# Tuning a minibinder against a PaaI family thioesterase

The starting design is a 79-residue minibinder that lays two helices and their connecting loop against a bacterial PaaI family thioesterase. Nothing here comes from measurement; every structure and outcome is computed.

Target: MNRIVDAIPYARFLGVEVERSDGVLECILPFRQEIVGNPALPAVHGGVLGAFLELTALLRLIDDSGSVRVPKPITFGVDYLRSAGPSTTRARAEIFKLGRRIANVRVVAWQDDRNRPVVAGNGKFLLS

Starting binder: SRVERLLRYLMLPVPYLEAVLENGGSVRSPMFRHAFSMARGLIERLEREARDGESRRRLARYREAFAAIEPRAAEALSQ

Predicted structure:
Amino acid sequence: MNRIVDAIPYARFLGVEVERSDGVLECILPFRQEIVGNPALPAVHGGVLGAFLELTALLRLIDDSGSVRVPKPITFGVDYLRSAGPSTTRARAEIFKLGRRIANVRVVAWQDDRNRPVVAGNGKFLLS
Amino acid sequence: SRVERLLRYLMLPVPYLEAVLENGGSVRSPMFRHAFSMARGLIERLEREARDGESRRRLARYREAFAAIEPRAAEALSQ
């Protein structure tokens, strides 16, 4: 388990894990029906997917800054692209604008195929 | 047991929601919205399923805390 995830206790509640591959931060949401499952469908709950994208963006910004300060979301929009089945979801974030006080981040999440994402999001964060 | 597991799940959303509201955080964020929905759902399930006195006492504390959160979250969203 990566220590960076400890900066956001809600990530532990969701069971989010962090990996690094060639320096690239990747967040992992294992499927657990009771926490992340949709009660009506064999799928990941849509609200969880939104939270997962925001968490991925926050962890990416913390990793990039090297600071333990957690940015505040100003705005965060989510695009639900495909049904997310009851399996592990992975996400990566890209910082596409980094100012002194505000960062713009895009996040993409997928399950089986990175080229066919299930959700995407973008947001602005106050860096403090 | 399932009740104990559900109570453990509830231990994080409610304090998180309180912290966001106290520190002027965004109630529009997906994470806040999900935590709010999760806490409400867990409380509703636990009201039906918790039988023992210890579980009922823990639930009552979180239910009271959550009841204080709802109007604050609604007020913040209207602004």

From the binder's first helix, Tyr9, Leu12 and Pro13 gather around target Phe13, while Arg5 forms a salt bridge with target Glu34. In the loop, Ser29 hydrogen-bonds to target Glu54. The second helix sets Pro30 against target Gly50 and Phe76, and brings its own Met31, His34 and Ala35 up to target Tyr10.

Each mutant is compared with the template, meaning the best design so far.

## Methionine 31 to alanine

What happens to predicted affinity when binder methionine 31 becomes alanine?

Prediction: Affinity falls sharply.

Met31 nestles among target Tyr10, Ala51, Glu54 and Leu55. With alanine, no reliable binding pose emerges, probably because a lone methyl group leaves this largely nonpolar pocket unfilled. The template stays.

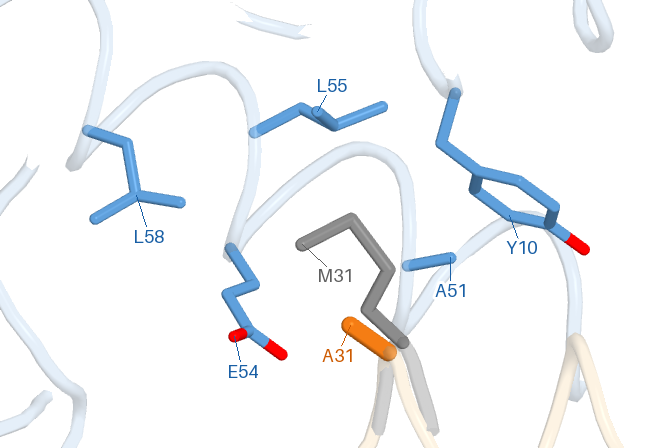
Methionine 31 to alanine, overlaid on the template's pose, with the old side chain gray, the new one orange, and target residues including Tyr10 and Leu55 blue. Dashes in these pictures mark polar contacts in a single prediction; the discussion ignores those that don't recur across predictions.

## Tyrosine 9 to serine, methionine 31 to arginine

Up, down, or flat: modelled binding after changing tyrosine 9 to serine and methionine 31 to arginine?

Prediction: Far down.

Binder Tyr9 ordinarily touches target Phe13, Glu34 and Ile35. This mutant removes that ring, puts a charge at the methionine's pocket, and cannot be placed with confidence. Either substitution could be responsible, and neither is kept.

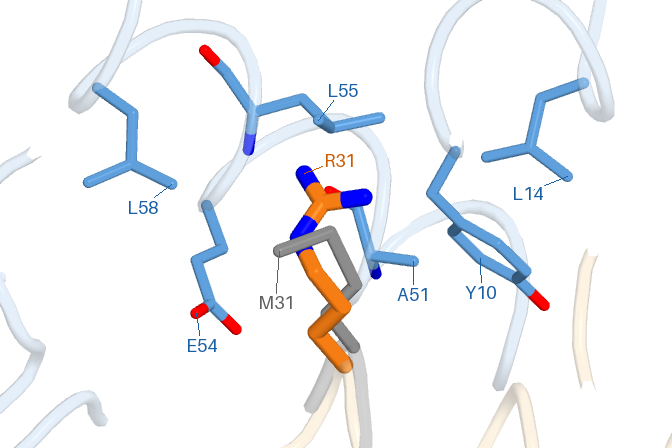
Methionine 31 to arginine, overlaid on the template's pose near target Tyr10, Glu54 and Leu55.

## Serine 29 to arginine

For predicted binding, is serine 29 to arginine an upgrade or a downgrade?

Prediction: A large downgrade.

Binder Ser29 fits against target Pro73 while hydrogen-bonding to Glu54. Arginine could in principle pair with that glutamate, but no convincing complex forms, suggesting too little room. Serine stays.

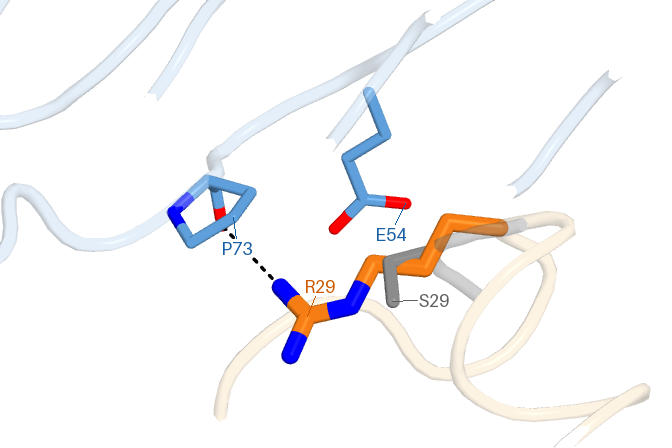
Serine 29 to arginine beside target Glu54 and Pro73.

## Tyrosine 9 to glutamine

If we change tyrosine 9 to glutamine, do we lose predicted affinity?

Prediction: Yes, a great deal.

Binder Tyr9 both hydrogen-bonds to target Glu34 and covers target Phe13 and Ile35. Glutamine can make hydrogen bonds too, yet its pose is uncertain, so the ring's broad surface probably matters. Tyrosine stays.

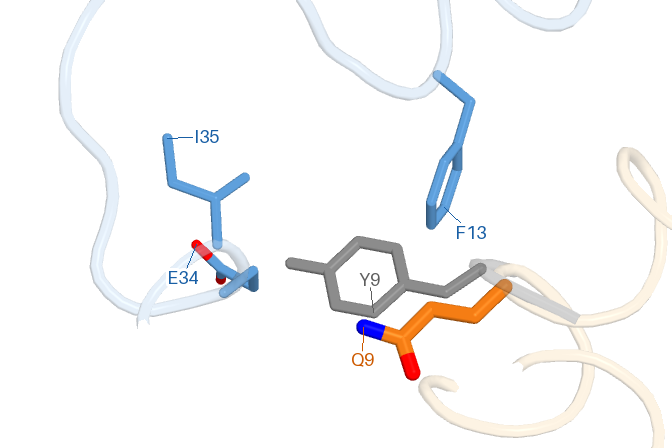
Tyrosine 9 to glutamine beside target Phe13, Glu34 and Ile35.

## Histidine 34 to methionine

What happens to computed affinity when binder histidine 34 becomes methionine?

Prediction: Affinity falls steeply.

His34 hydrogen-bonds to target Tyr10 and rests on target Gly47 and Val48. Methionine lacks the ring's polar nitrogens, which may explain why the mutant finds no dependable position. It is set aside.

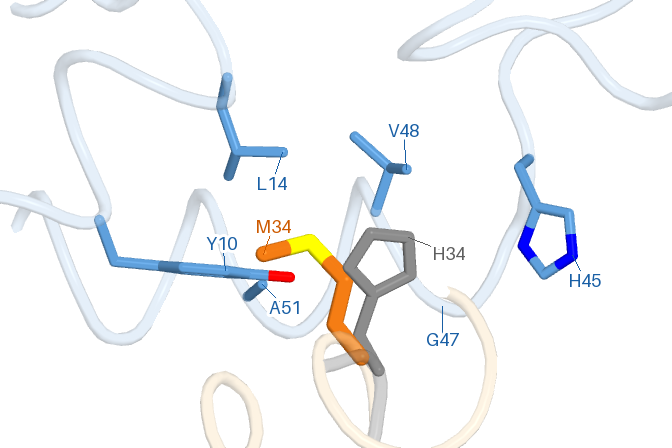
Histidine 34 to methionine, overlaid on the template's pose near target Tyr10, Gly47 and Val48.

## Proline 13 to glutamate

Up, down, or flat: expected binding after proline 13 to glutamate?

Prediction: Down, by a wide margin.

Binder Pro13 leans on target Phe13. With glutamate the binding arrangement is unresolved, plausibly because a carboxylate prefers water to an aromatic ring. The template is unchanged.

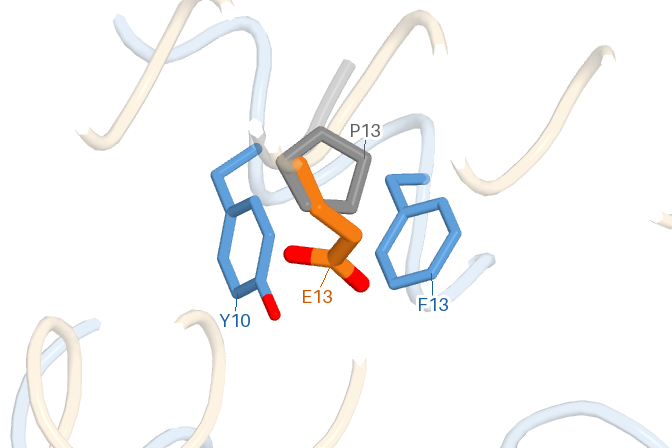
Proline 13 to glutamate, overlaid on the template's pose near target Tyr10 and Phe13.

## Proline 30 to lysine

For modelled binding, is proline 30 to lysine an upgrade or a downgrade?

Prediction: A severe downgrade.

Binder Pro30 lies against target Gly50 and Phe76. Lysine yields no trustworthy pose, perhaps because its charged tip is costly to bury there. It is not carried forward.

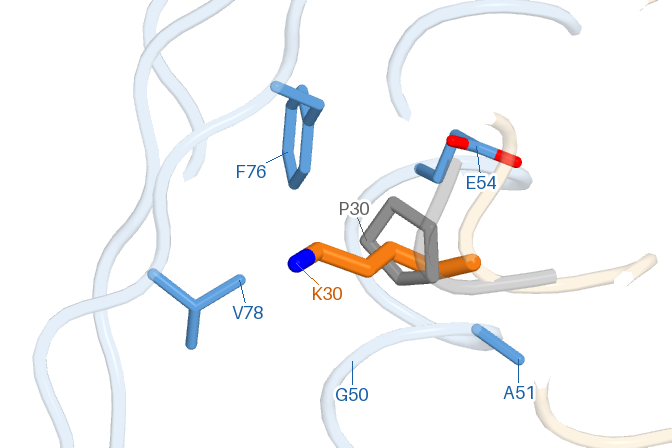
Proline 30 to lysine beside target Gly50, Glu54 and Phe76.

## Proline 13 to leucine

If we change proline 13 to leucine, do we lose computed affinity?

Prediction: No, we gain a great deal.

Binder Leu13 keeps proline's contact with target Phe13 and reaches target Tyr10. Elsewhere, binder Met31 gains target Leu58, while binder Ala35 loses its backbone hydrogen bond to Tyr10. Leucine probably helps by adding nonpolar surface and suiting a helix better than proline. This mutant becomes the template.

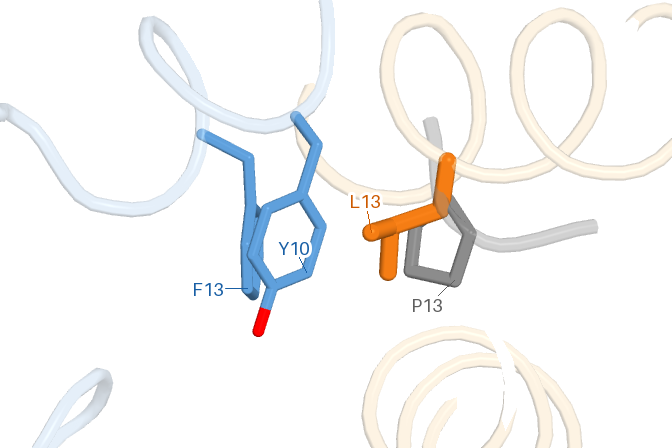
Proline 13 to leucine beside target Tyr10 and Phe13.

## Leucine 12 to phenylalanine

What happens to predicted affinity when binder leucine 12 becomes phenylalanine?

Prediction: Affinity holds about steady.

In the template, Leu12 touches target Arg12 and Phe13; phenylalanine touches target Pro9, Tyr10 and Phe13. Binder Ala35 regains its hydrogen bond and binder Met38 reaches target Ile35, but binder Leu13 loses target Tyr10. The exchanges appear to cancel, and leucine stays.

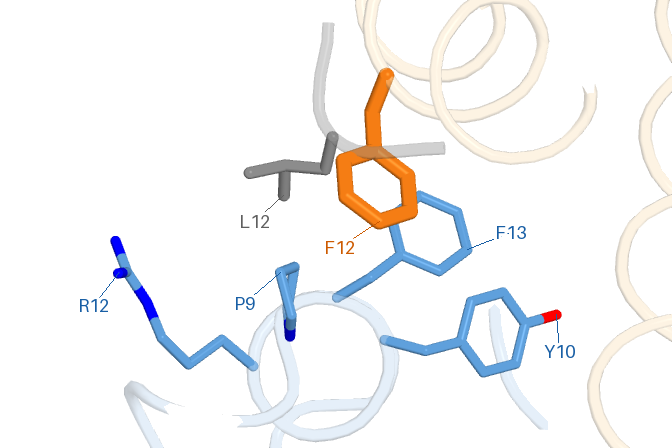
Leucine 12 to phenylalanine beside target Pro9, Tyr10, Arg12 and Phe13.

## Tyrosine 9 to tryptophan, methionine 31 to arginine

Up, down, or flat: modelled binding after tyrosine 9 to tryptophan plus methionine 31 to arginine?

Prediction: Sharply down.

Tryptophan lacks the hydroxyl that binder Tyr9 offers target Glu34, and arginine again brings charge to the pocket by target Leu55. No credible complex results. Arginine is a suspect in both double mutants, but neither isolates it. Both substitutions are dropped.

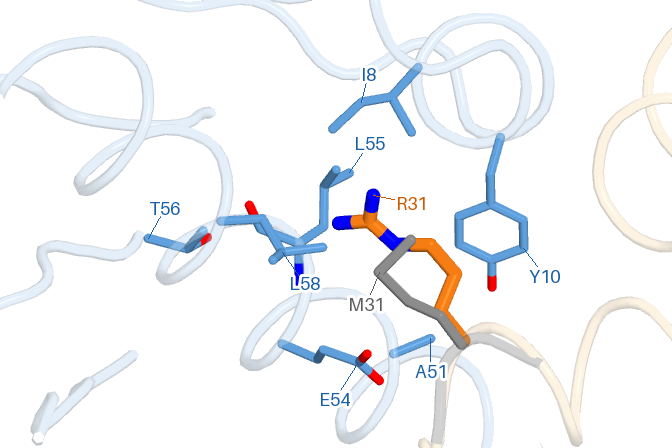
Methionine 31 to arginine, overlaid on the template's pose near target Tyr10, Leu55 and Leu58.

## Leucine 13 to valine, alanine 35 to proline

For expected binding, is leucine 13 to valine with alanine 35 to proline an upgrade or a downgrade?

Prediction: A large downgrade.

Both original residues touch target Tyr10, and binder Leu13 also meets target Phe13. The mutant has no clear placement. Valine shortens the reach and proline may distort the second helix, but their effects cannot be separated. The template stands.

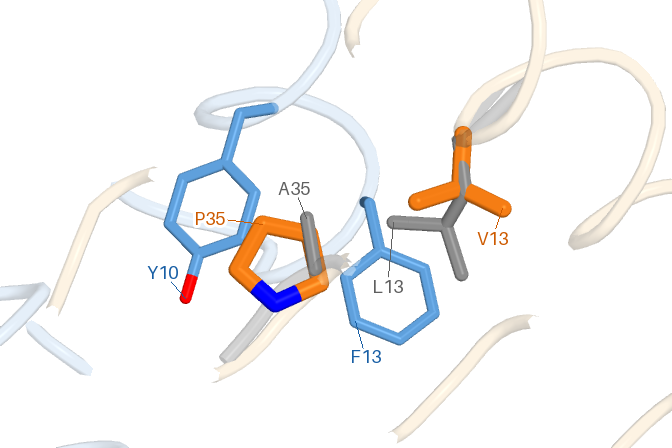
Leucine 13 to valine and alanine 35 to proline, overlaid on the template's pose near target Tyr10 and Phe13.

## Serine 26 to asparagine, leucine 42 to phenylalanine

If we change serine 26 to asparagine and leucine 42 to phenylalanine, do we lose predicted affinity?

Prediction: No, we gain it.

Binder Ser26 only grazes target Pro73; asparagine settles against it and hydrogen-bonds to the backbone of target Ile74. Binder Leu42 has no lasting contact, whereas phenylalanine's larger ring reaches target Phe13. Either or both may supply the gain, and both enter the template.

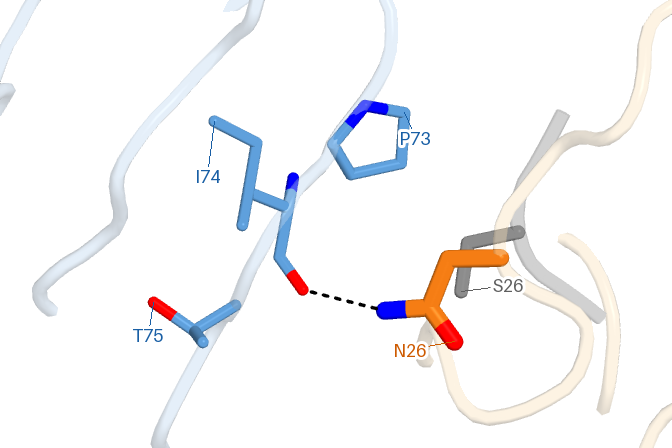
Serine 26 to asparagine beside target Pro73, Ile74 and Thr75.

## Proline 30 to histidine

What happens to modelled affinity when binder proline 30 becomes histidine?

Prediction: Affinity rises.

His30 retains target Gly50 and Phe76 and adds target Ala51, Glu54 and Val78. Its backbone hydrogen-bonds to Glu54, which proline's nitrogen cannot do, and its ring bonds to the Phe76 backbone. Lysine also has a backbone NH, so the compact, polar ring probably makes the difference.

Nearby contacts shift: among other changes, binder Ser29 loses its bond to target Glu54, and binder Asn26 trades packing on target Pro73 for a hydrogen bond to its backbone. His30 joins the template.

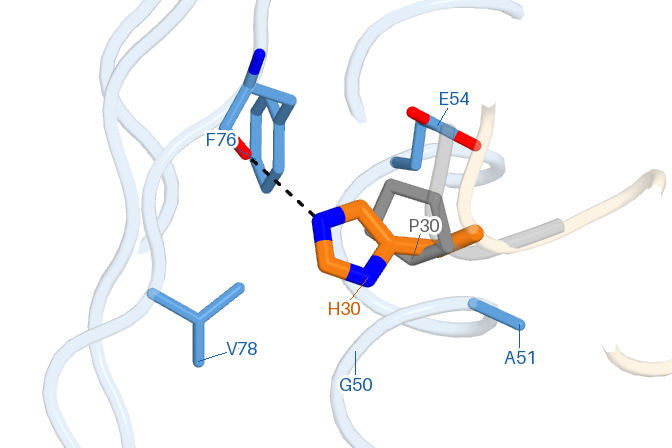
Proline 30 to histidine beside target Gly50, Glu54, Phe76 and Val78.

## Leucine 17 to methionine

Up, down, or flat: computed binding after leucine 17 to methionine?

Prediction: Essentially flat.

Neither side chain maintains contact with the target, so this conservative swap presumably has little to act on. Leucine stays.

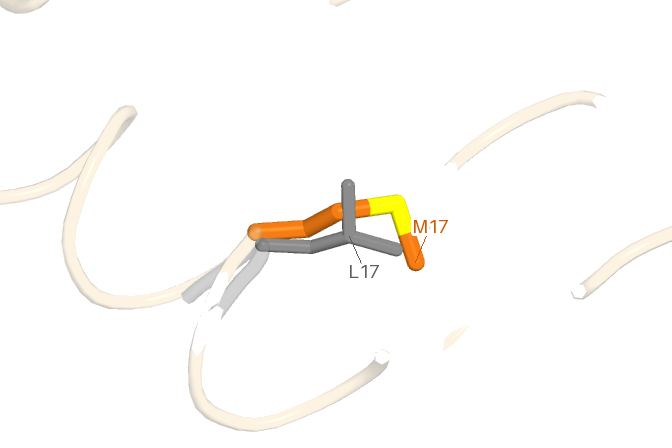
Leucine 17 to methionine, with no target residue close enough to draw.

## Leucine 13 to tyrosine

For predicted binding, is leucine 13 to tyrosine an upgrade or a downgrade?

Prediction: A steep downgrade.

Binder Leu13 now rests on target Phe13 alone, and tyrosine leaves the pose in doubt. Its rigid, hydroxyl-tipped ring may be too large or too polar for this spot. Leucine is retained.

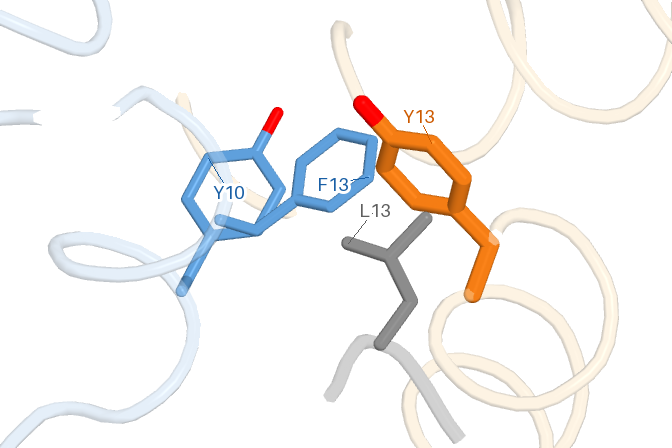
Leucine 13 to tyrosine beside target Tyr10 and Phe13.

## Methionine 31 to valine

If we change methionine 31 to valine, do we lose expected affinity?

Prediction: Yes, it falls a long way.

Valine keeps most of methionine's contacts but misses target Leu58. Other contacts come and go, and binder Tyr9 loses its hydrogen bond to target Glu34. These shifts hardly explain so large a drop; like alanine, valine may fill the pocket too shallowly. Methionine stays.

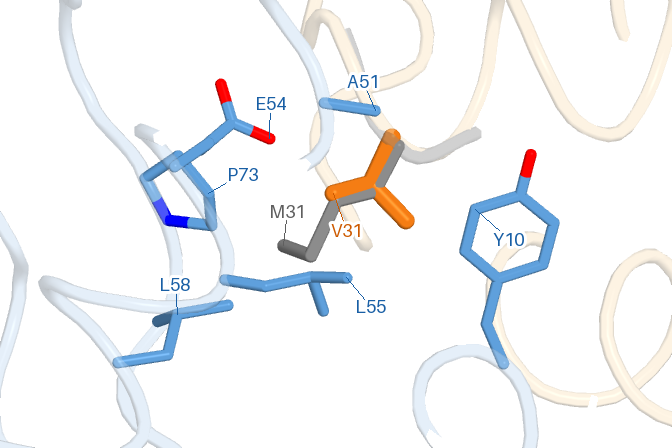
Methionine 31 to valine beside target Tyr10, Ala51, Glu54, Leu55 and Leu58.

## What this target wants from a binder

The best design combines proline 13 to leucine, serine 26 to asparagine, proline 30 to histidine and leucine 42 to phenylalanine. It has a confidently modelled interface and is predicted to bind far better than the start.

Final binder: SRVERLLRYLMLLVPYLEAVLENGGNVRSHMFRHAFSMARGFIERLEREARDGESRRRLARYREAFAAIEPRAAEALSQ

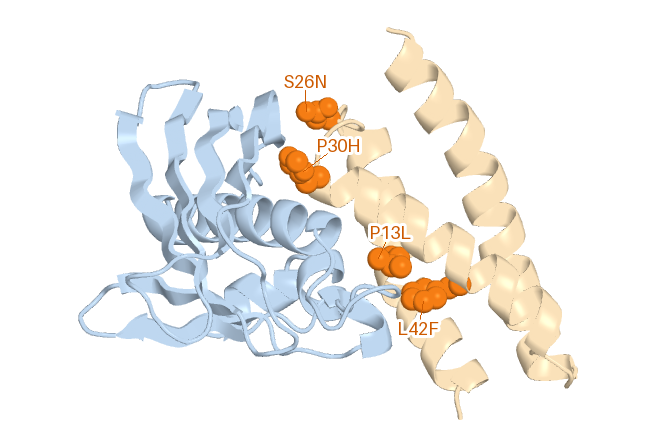
The final complex, with the target pale blue, the binder pale orange and the substituted side chains as orange spheres.

The predictions favor a long, flexible, nonpolar side chain at binder position 31, where methionine reaches between target Tyr10, Leu55 and Leu58. Around target Phe13 they favor a hydrophobic cover from the binder: tyrosine at 9, leucine at 13, and leucine or phenylalanine at 12.

They also favor polar groups that fit closely: a small serine at binder position 29, and histidines at 30 and 34 that hydrogen-bond to the target's Phe76 backbone and Tyr10, respectively. Binder Asn26, along the target's strand, and binder Phe42, against target Phe13, are supported only as a pair.

The predictions argue against shortening binder Met31, giving up the rings of Tyr9 or His34, or enlarging Leu13 to tyrosine. They likewise disfavor the charged side chains tried at binder positions 13, 29 and 30, even where an opposite charge on the target lies nearby.